Fitting a nanobody to a YgjP-like metallopeptidase domain

The chemical problem at this site is how to cover a largely helical surface where methionine, leucine and aromatic rings lie among charged side chains. Burying nonpolar groups is generally favorable, while burying a charge without a partner is costly. The target is a YgjP-like metallopeptidase domain-containing protein from Lachnospiraceae, and the binder is a 121-residue nanobody.

Target sequence: MKYNEKYHIILPMEKYENMVQLWMHSEGSKIFKKKLNDFAREMNVHFNMVRIKNVKTIWGSCSSKKNLNFNFRLFFLPESLIDYVCVHELAHLKQMNHSKEFWNEVEKQIPDYKKRRDELKRYI

Starting nanobody: QVQLVESGGGVVQPGRSLRLSCAASGFTLSTGIMGWYRQAPGKQRELVASIVGGTGSAYYADSVKGRFTISRDNSKNTMYLQMNSLKPEDTAVYYCAKAELRRRGDITDVWGQGTQVTVSS

Here is the predicted structure of the unmutated complex.
Amino acid sequence: MKYNEKYHIILPMEKYENMVQLWMHSEGSKIFKKKLNDFAREMNVHFNMVRIKNVKTIWGSCSSKKNLNFNFRLFFLPESLIDYVCVHELAHLKQMNHSKEFWNEVEKQIPDYKKRRDELKRYI
Amino acid sequence: QVQLVESGGGVVQPGRSLRLSCAASGFTLSTGIMGWYRQAPGKQRELVASIVGGTGSAYYADSVKGRFTISRDNSKNTMYLQMNSLKPEDTAVYYCAKAELRRRGDITDVWGQGTQVTVSS
């Protein structure tokens, strides 16, 4: 599929129960691709590649080459927090630093982003 | 503490249906990843179906696709497995389980005690 070439799942298989791994490889990419593409369209941004990875300390990142990385633990969260992390990383495609302009882009999509950002602290 | 309790197992004839329930306490069904496993005598435990709390997305093992349906009712804090067109091969102890995200990024599993499903002539 043409939109599959941008999305990669990189997880250590032996560390987690099959419930997590099988869902992630079969369904997680489909749901996440739709969500991410919908936000990117609304925000009028474009990204290169997306990776879903096992990282310990961050929910997502965006490189200067427009590569997005997301922690697979994202899918354990309420959807409102999943949305916030997606929008946060997509906003980096317009503003690399956490400037006022960056947060303005986030706020356009998620007016209550401060509440969601604070709520995320419960999970890490 | 998070606790999961299964119910709804029994003895049924091939071709019949059963609905398993998994009552949850200590968490909501809007987070984590949860599902049903089964273990037949002398076999390894296998995943039957799972559902993501945040998105509601479901996964099914090939052996049960089209026959089994996983669902949840947030108001009752209960997950269900509807098992239609049951076969003798579906005979097993069925366990509900939840993979829950803890602080510092750890993932822990909570398991129910299991409910027996026997499909025989």

All structures and binding outcomes here come from computed interfaces, and none has been tested experimentally. Numbering runs sequentially along each chain and follows no antibody convention. Each candidate is built on, and compared with, the best design so far, called the reference.

1. A99I+R104D changes the binder's CDR3, where Ala99 rests against target Phe76 and Arg104 has no regular partner. My read on the prediction is probably a large loss in affinity. The candidate cannot be placed reliably, so there are no contacts to explain it. Either the branched shape of isoleucine or the charge reversal could be responsible, and the starting design remains the reference.

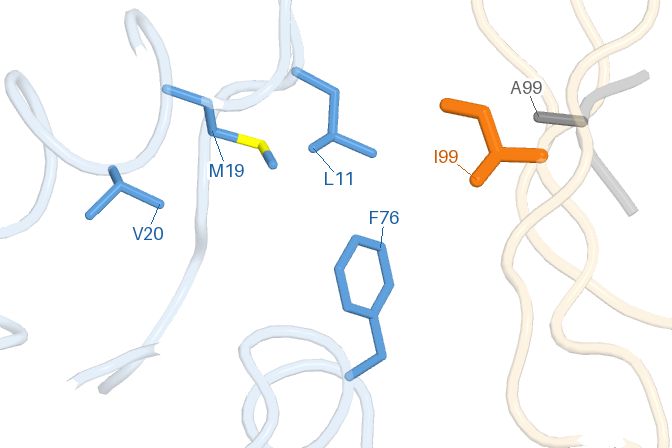
A99I is shown with the old side chain in gray, the new one in orange, and target Leu11, Met19, Val20 and Phe76 in blue. The close-ups each come from a single predicted structure, whose polar contacts are dashed; the text goes by what most predictions agree on, which may be fewer bonds.

2. G35W+G54Q replaces two binder glycines: Gly35 in CDR1 grazes target Met19, and Gly54 in CDR2 skirts target Leu77 and Glu79. Introduce the pair and what you get is no real shift in predicted binding. Trp35 now lies against target Met19 and Gln54 against Pro78. However, binder Gly32 and Tyr37 lose their hydrogen bonds to the target backbone, and Tyr59 leaves target Leu22. The gains and losses plausibly cancel, and neither replacement is kept.

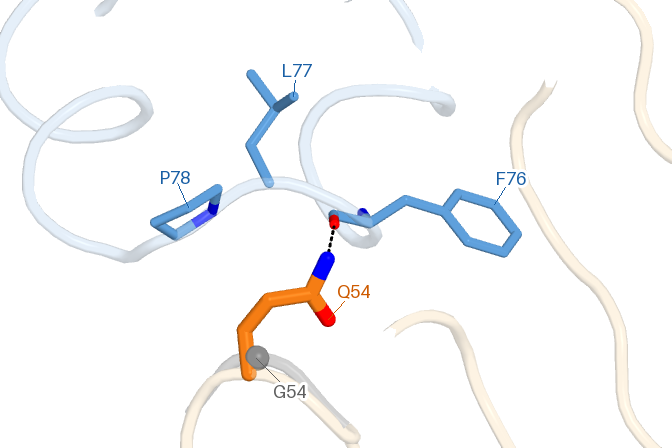
G54Q is shown beside target Phe76, Leu77 and Pro78, with the old binder laid onto the new pose.

3. I33R+A99V alters CDR1 Ile33, which touches target Met19 and Phe76, and CDR3 Ala99, which shares that phenylalanine. This candidate gives a large predicted affinity loss and is set aside. No dependable binding geometry emerges. A charge between two nonpolar side chains would be expensive to bury, although the valine may also contribute.

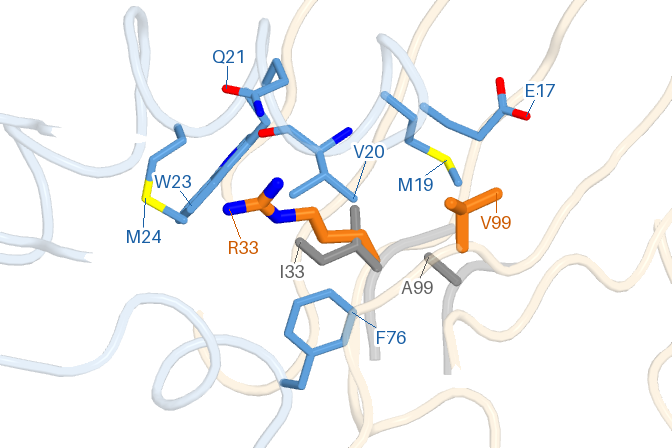
I33R+A99V is laid onto the earlier design's pose, near target Met19, Val20, Trp23 and Phe76.

4. G105L+D106Q falls in CDR3, where the Gly105 backbone hydrogen-bonds to target Arg73 and Asp106 makes no lasting contact. With these replacements the modelled interaction is reinforced, and the candidate becomes the reference. Leu105 keeps that bond and settles among target Lys56, Thr57, Trp59, Arg73 and Tyr123. The backbones of binder Arg104 and Leu105 also bond to that of target Tyr123. Leucine probably suits these rings and the aliphatic stems of lysine and arginine. Gln106 finds no steady partner, but removing the aspartate's charge could matter too.

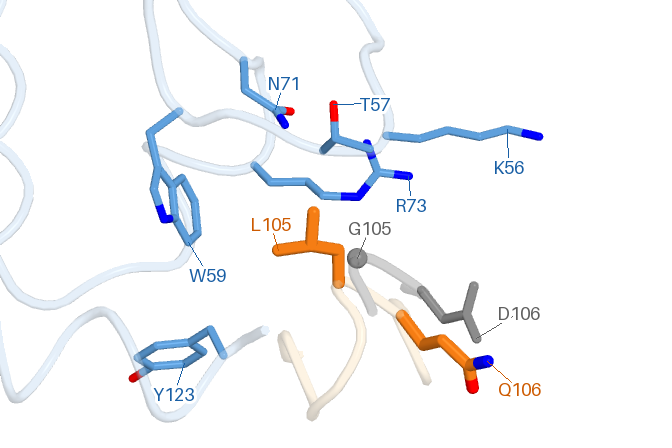
G105L+D106Q is shown with target Lys56, Thr57, Trp59, Arg73 and Tyr123.

5. A58E+A99V replaces CDR2 Ala58, which just reaches target Glu27, and CDR3 Ala99, against target Phe76. Predicted binding after this change is sharply reduced, so the reference stands. Without a trustworthy pose, I can only suggest repulsion between the glutamates or a poor fit for valine, which branches at its beta carbon, right beside the backbone.

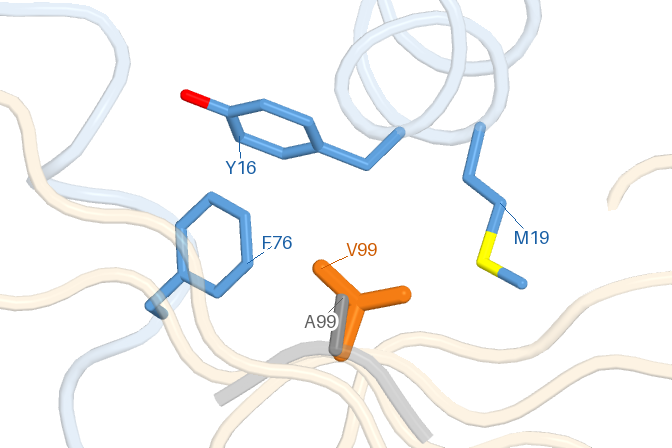
A99V is laid onto the earlier design's pose, beside target Tyr16, Met19 and Phe76.

6. A58Y+Y59Q changes CDR2 Ala58, near target Glu27, and Tyr59, which lies on target Leu22 and Ser26. Following these replacements, the target is expected to be bound less well than by the reference, and both are dropped. Tyr58 makes no stable contact, while Gln59 keeps the old tyrosine's partners. Binder Ala99 picks up target Met19, but Ser57 stops leaning on target Trp23. Glutamine may cover this helix less effectively than a ring does.

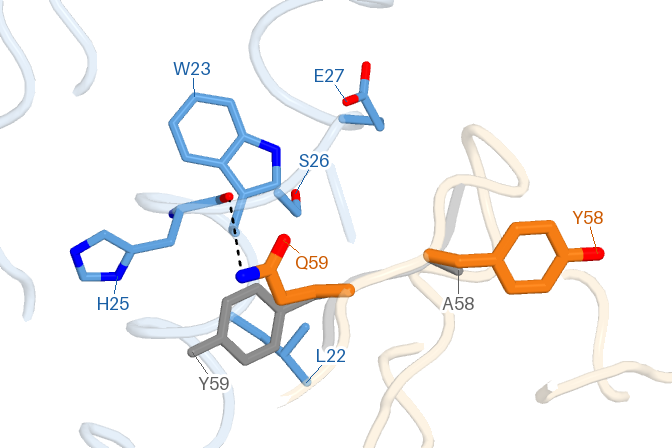
A58Y+Y59Q is shown with target Leu22, Trp23, Ser26 and Glu27.

7. V52K+E100I involves CDR2 Val52, which sits against target Trp23, and CDR3 Glu100, which only brushes target Phe76. I read the computed result as a probable steep loss in affinity, leaving the reference unchanged. The nanobody's placement becomes uncertain. Lysine plausibly spoils a compact nonpolar contact with the indole, but its effect cannot be separated from that of losing the glutamate.

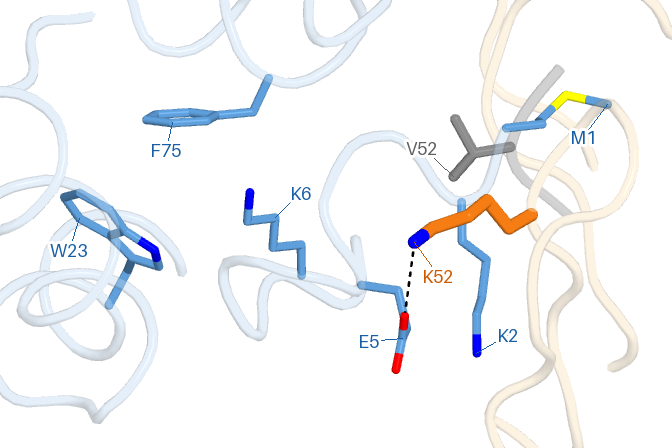
V52K is shown with target residues including Glu5, Lys6, Trp23 and Phe75.

8. G32A+I33L modifies CDR1, where Gly32 makes a backbone-to-backbone hydrogen bond with target Phe76 and Ile33 touches target Met19, Val20 and Phe76. Make these replacements and you get a large decline in predicted binding, so neither is retained. There is no credible pose to inspect. The bond may need a conformation that favors glycine, or leucine's different branching may fit badly.

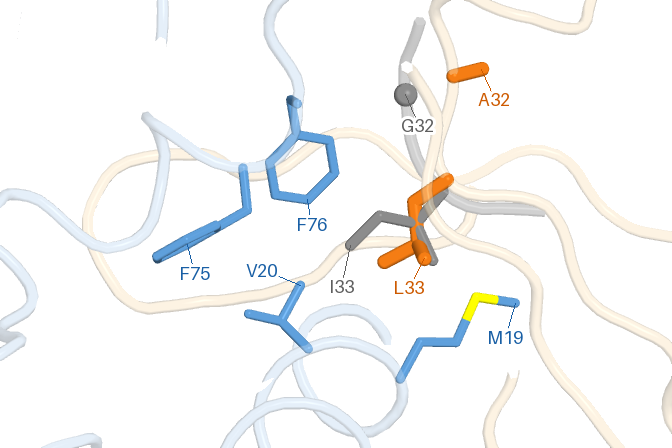
G32A+I33L is laid onto the earlier design's pose, with target Met19, Val20, Phe75 and Phe76.

9. T31F+I33V replaces CDR1 Thr31, on target Pro78, and Ile33, on target Met19, Val20 and Phe76. The candidate yields a predicted affinity gain and becomes the reference. Phe31 spans target Leu77 and Pro78, and Val33 keeps the isoleucine's partners. Binder Ser57 recovers a hydrogen bond to target Trp23 that the starting design had. Packing against target Arg73 passes from binder Leu105 to Ile107, and Tyr59 leaves target Ser26. Broader nonpolar cover at position 31 and a trimmer fit at 33 could each help.

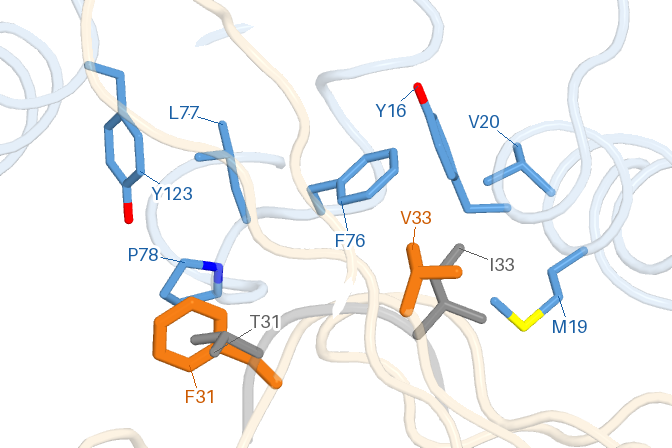
T31F+I33V is shown with target Met19, Val20, Phe76, Leu77 and Pro78.

10. R102E+I107V changes CDR3 Arg102, at the fringe of target Tyr123, and Ile107, nestled among target Tyr16, Phe72, Arg73 and Phe76. Owing to this pair, the modelled interaction is badly undermined, and the reference holds. No convincing arrangement is found. Valine might underfill the aromatic cluster, or the reversed charge might disturb the loop.

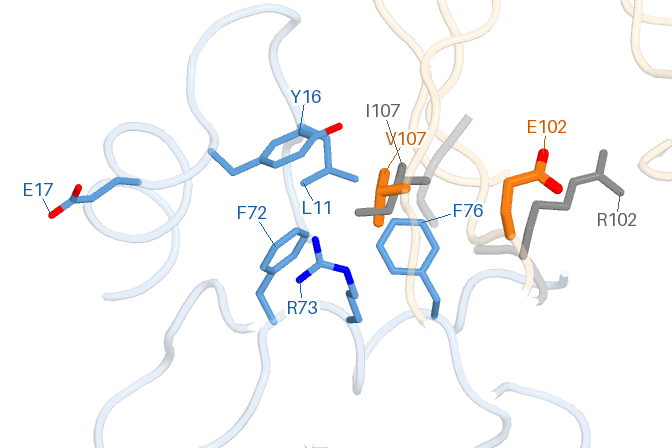
R102E+I107V is shown with target Tyr16, Phe72, Arg73 and Phe76.

11. S57L+I107F replaces CDR2 Ser57, hydrogen-bonded to target Trp23, and CDR3 Ile107 in that same aromatic cluster. Computed binding afterwards is greatly reduced, and the candidate is discarded. Leu57 has no consistent contact, and Phe107 retains only target Tyr16 and Phe76. The nanobody shifts, taking Val33 off target Val20 and framework Tyr37 and Leu47 off target Met19. The missing hydroxyl, an oversized ring, or both may unseat it.

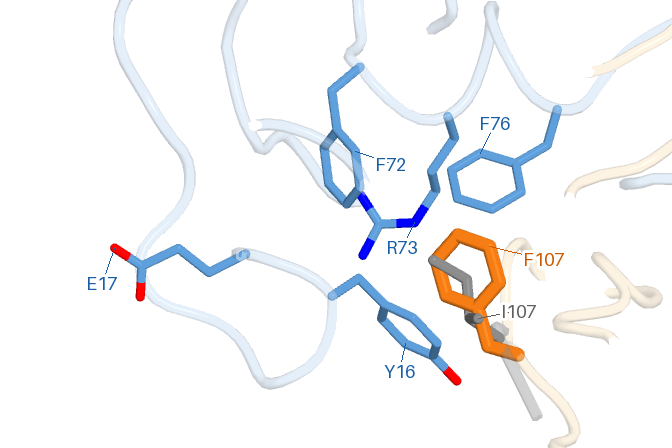
I107F is shown with target Tyr16, Glu17, Phe72, Arg73 and Phe76.

12. F31M+A99L exchanges CDR1 Phe31, on target Leu77 and Pro78, and CDR3 Ala99, currently touching target Tyr16 and Phe76. With this pair, the target is predicted to be bound better than by the reference, and both replacements are carried forward. Met31 keeps only target Pro78, while Leu99 adds target Met19 to the alanine's partners. Binder Ser30 meets target Tyr123, to which the Leu29 backbone now hydrogen-bonds, and binder Ser50 bonds to the backbone of target Met19. Leucine branches farther out than valine or isoleucine, so it may fill this space without crowding the main chain, though no candidate changes position 99 alone.

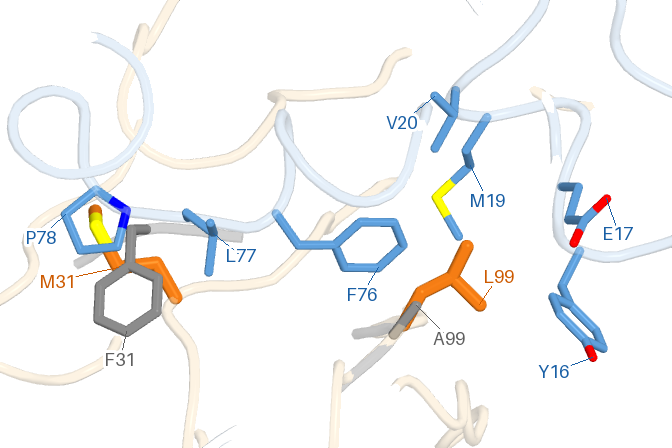
F31M+A99L is shown with target Tyr16, Met19, Phe76, Leu77 and Pro78.

13. S57A+Y59S alters CDR2, where Ser57 bonds to target Trp23 and Tyr59 now covers target Leu22 and Trp23. My reading of the model is probably a large loss in affinity, so the reference stays. Ala57 touches the indole but lacks the bonding hydroxyl, and Ser59 reaches only target Leu22. Binder Leu29 and Ser30 also lose their new contacts with target Tyr123, and Val33 leaves target Val20. Loosening the hold around the tryptophan seems to affect CDR1 as well.

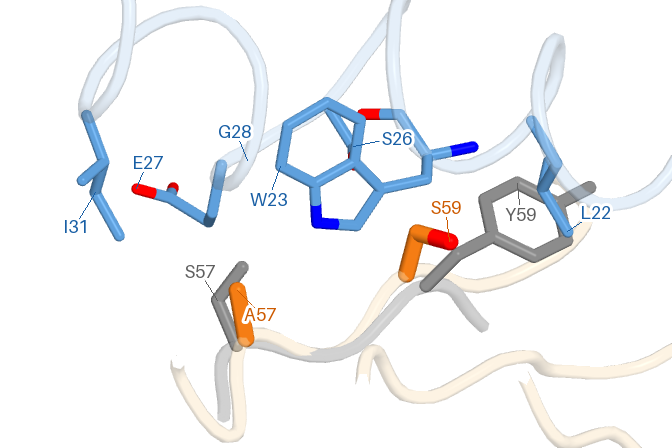
S57A+Y59S is shown with target Leu22, Trp23, Ser26 and Ile31.

14. R102K+R104E replaces two CDR3 arginines: Arg102 lightly touches target Tyr123, and Arg104 bonds to it backbone to backbone. Bring these in and the result is a severe decline in expected binding, so neither is adopted. The pose is too uncertain for contacts to explain why. Both candidates with an acid at position 104 fare badly, perhaps through altered loop electrostatics, but each carries another replacement.

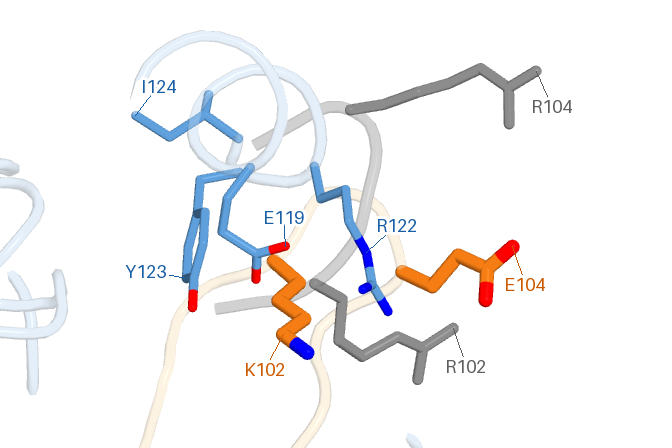
R102K+R104E is shown with target Glu119, Arg122, Tyr123 and Ile124.

15. S57V+Y59M changes CDR2 Ser57, bonded to target Trp23, and Tyr59, lying over target Leu22 and Trp23. This candidate shows a large predicted affinity loss and is not kept. The nanobody adopts a different pose, with Val57 on target Met19 and Trp23, and Met59 among target Pro12, Lys15, Tyr16 and Met19. The serine and tyrosine may help specify an orientation that purely nonpolar side chains do not.

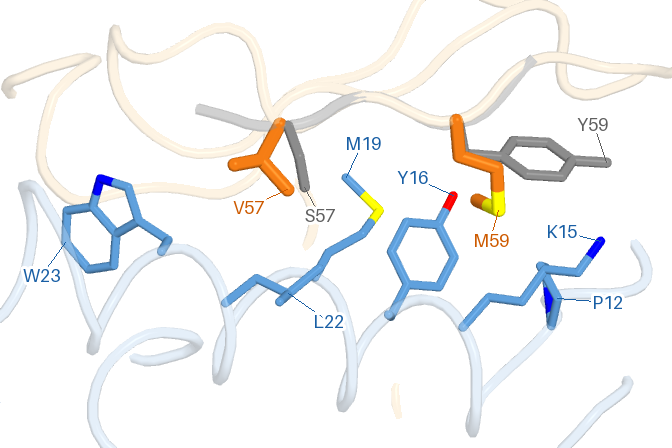
S57V+Y59M is shown near target Pro12, Lys15, Tyr16, Met19 and Trp23, with the old binder laid onto the new pose.

The best design overall is candidate 12, which carries T31M+I33V+A99L+G105L+D106Q relative to the start. Its predicted binding is far better than the starting design's, although the modelled interface is only moderately certain.

Final nanobody: QVQLVESGGGVVQPGRSLRLSCAASGFTLSMGVMGWYRQAPGKQRELVASIVGGTGSAYYADSVKGRFTISRDNSKNTMYLQMNSLKPEDTAVYYCAKLELRRRLQITDVWGQGTQVTVSS

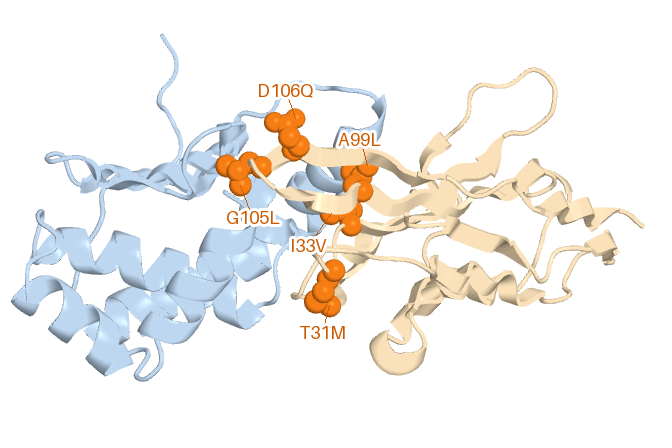
The whole final complex is shown with the target in pale blue, the binder in pale orange, and side chains that differ from the start as orange spheres.

The predictions favor well-fitted aliphatic side chains over the target's Tyr16, Met19 and Phe76 patch: valine at binder position 33, leucine at 99 and isoleucine at 107, supported by framework Tyr37 and Leu47. They also favor binder Leu101 and Leu105 against target Trp59, Arg73 and Tyr123, and a nonpolar residue at 31 over target Pro78. Around target Trp23, the preferred binder set is Val52, a hydrogen-bonding Ser57 and an aromatic Tyr59. Backbone bonds appear to hold the loops in register, from binder Gly32 to target Phe76, Gly54 to target Leu77, and Arg104 and Leu105 to target Tyr123.

Because replacements come in pairs, the cautions are inferences. In the binder, the predictions disfavor positive charge at 33 or 52, acids at 58, 102 or 104, beta-branching at 99, resizing Ile107, and giving up Ser57 or Tyr59. Even the mild-looking G32A+I33L is disfavored, which suggests that shape matters here as much as hydrophobicity.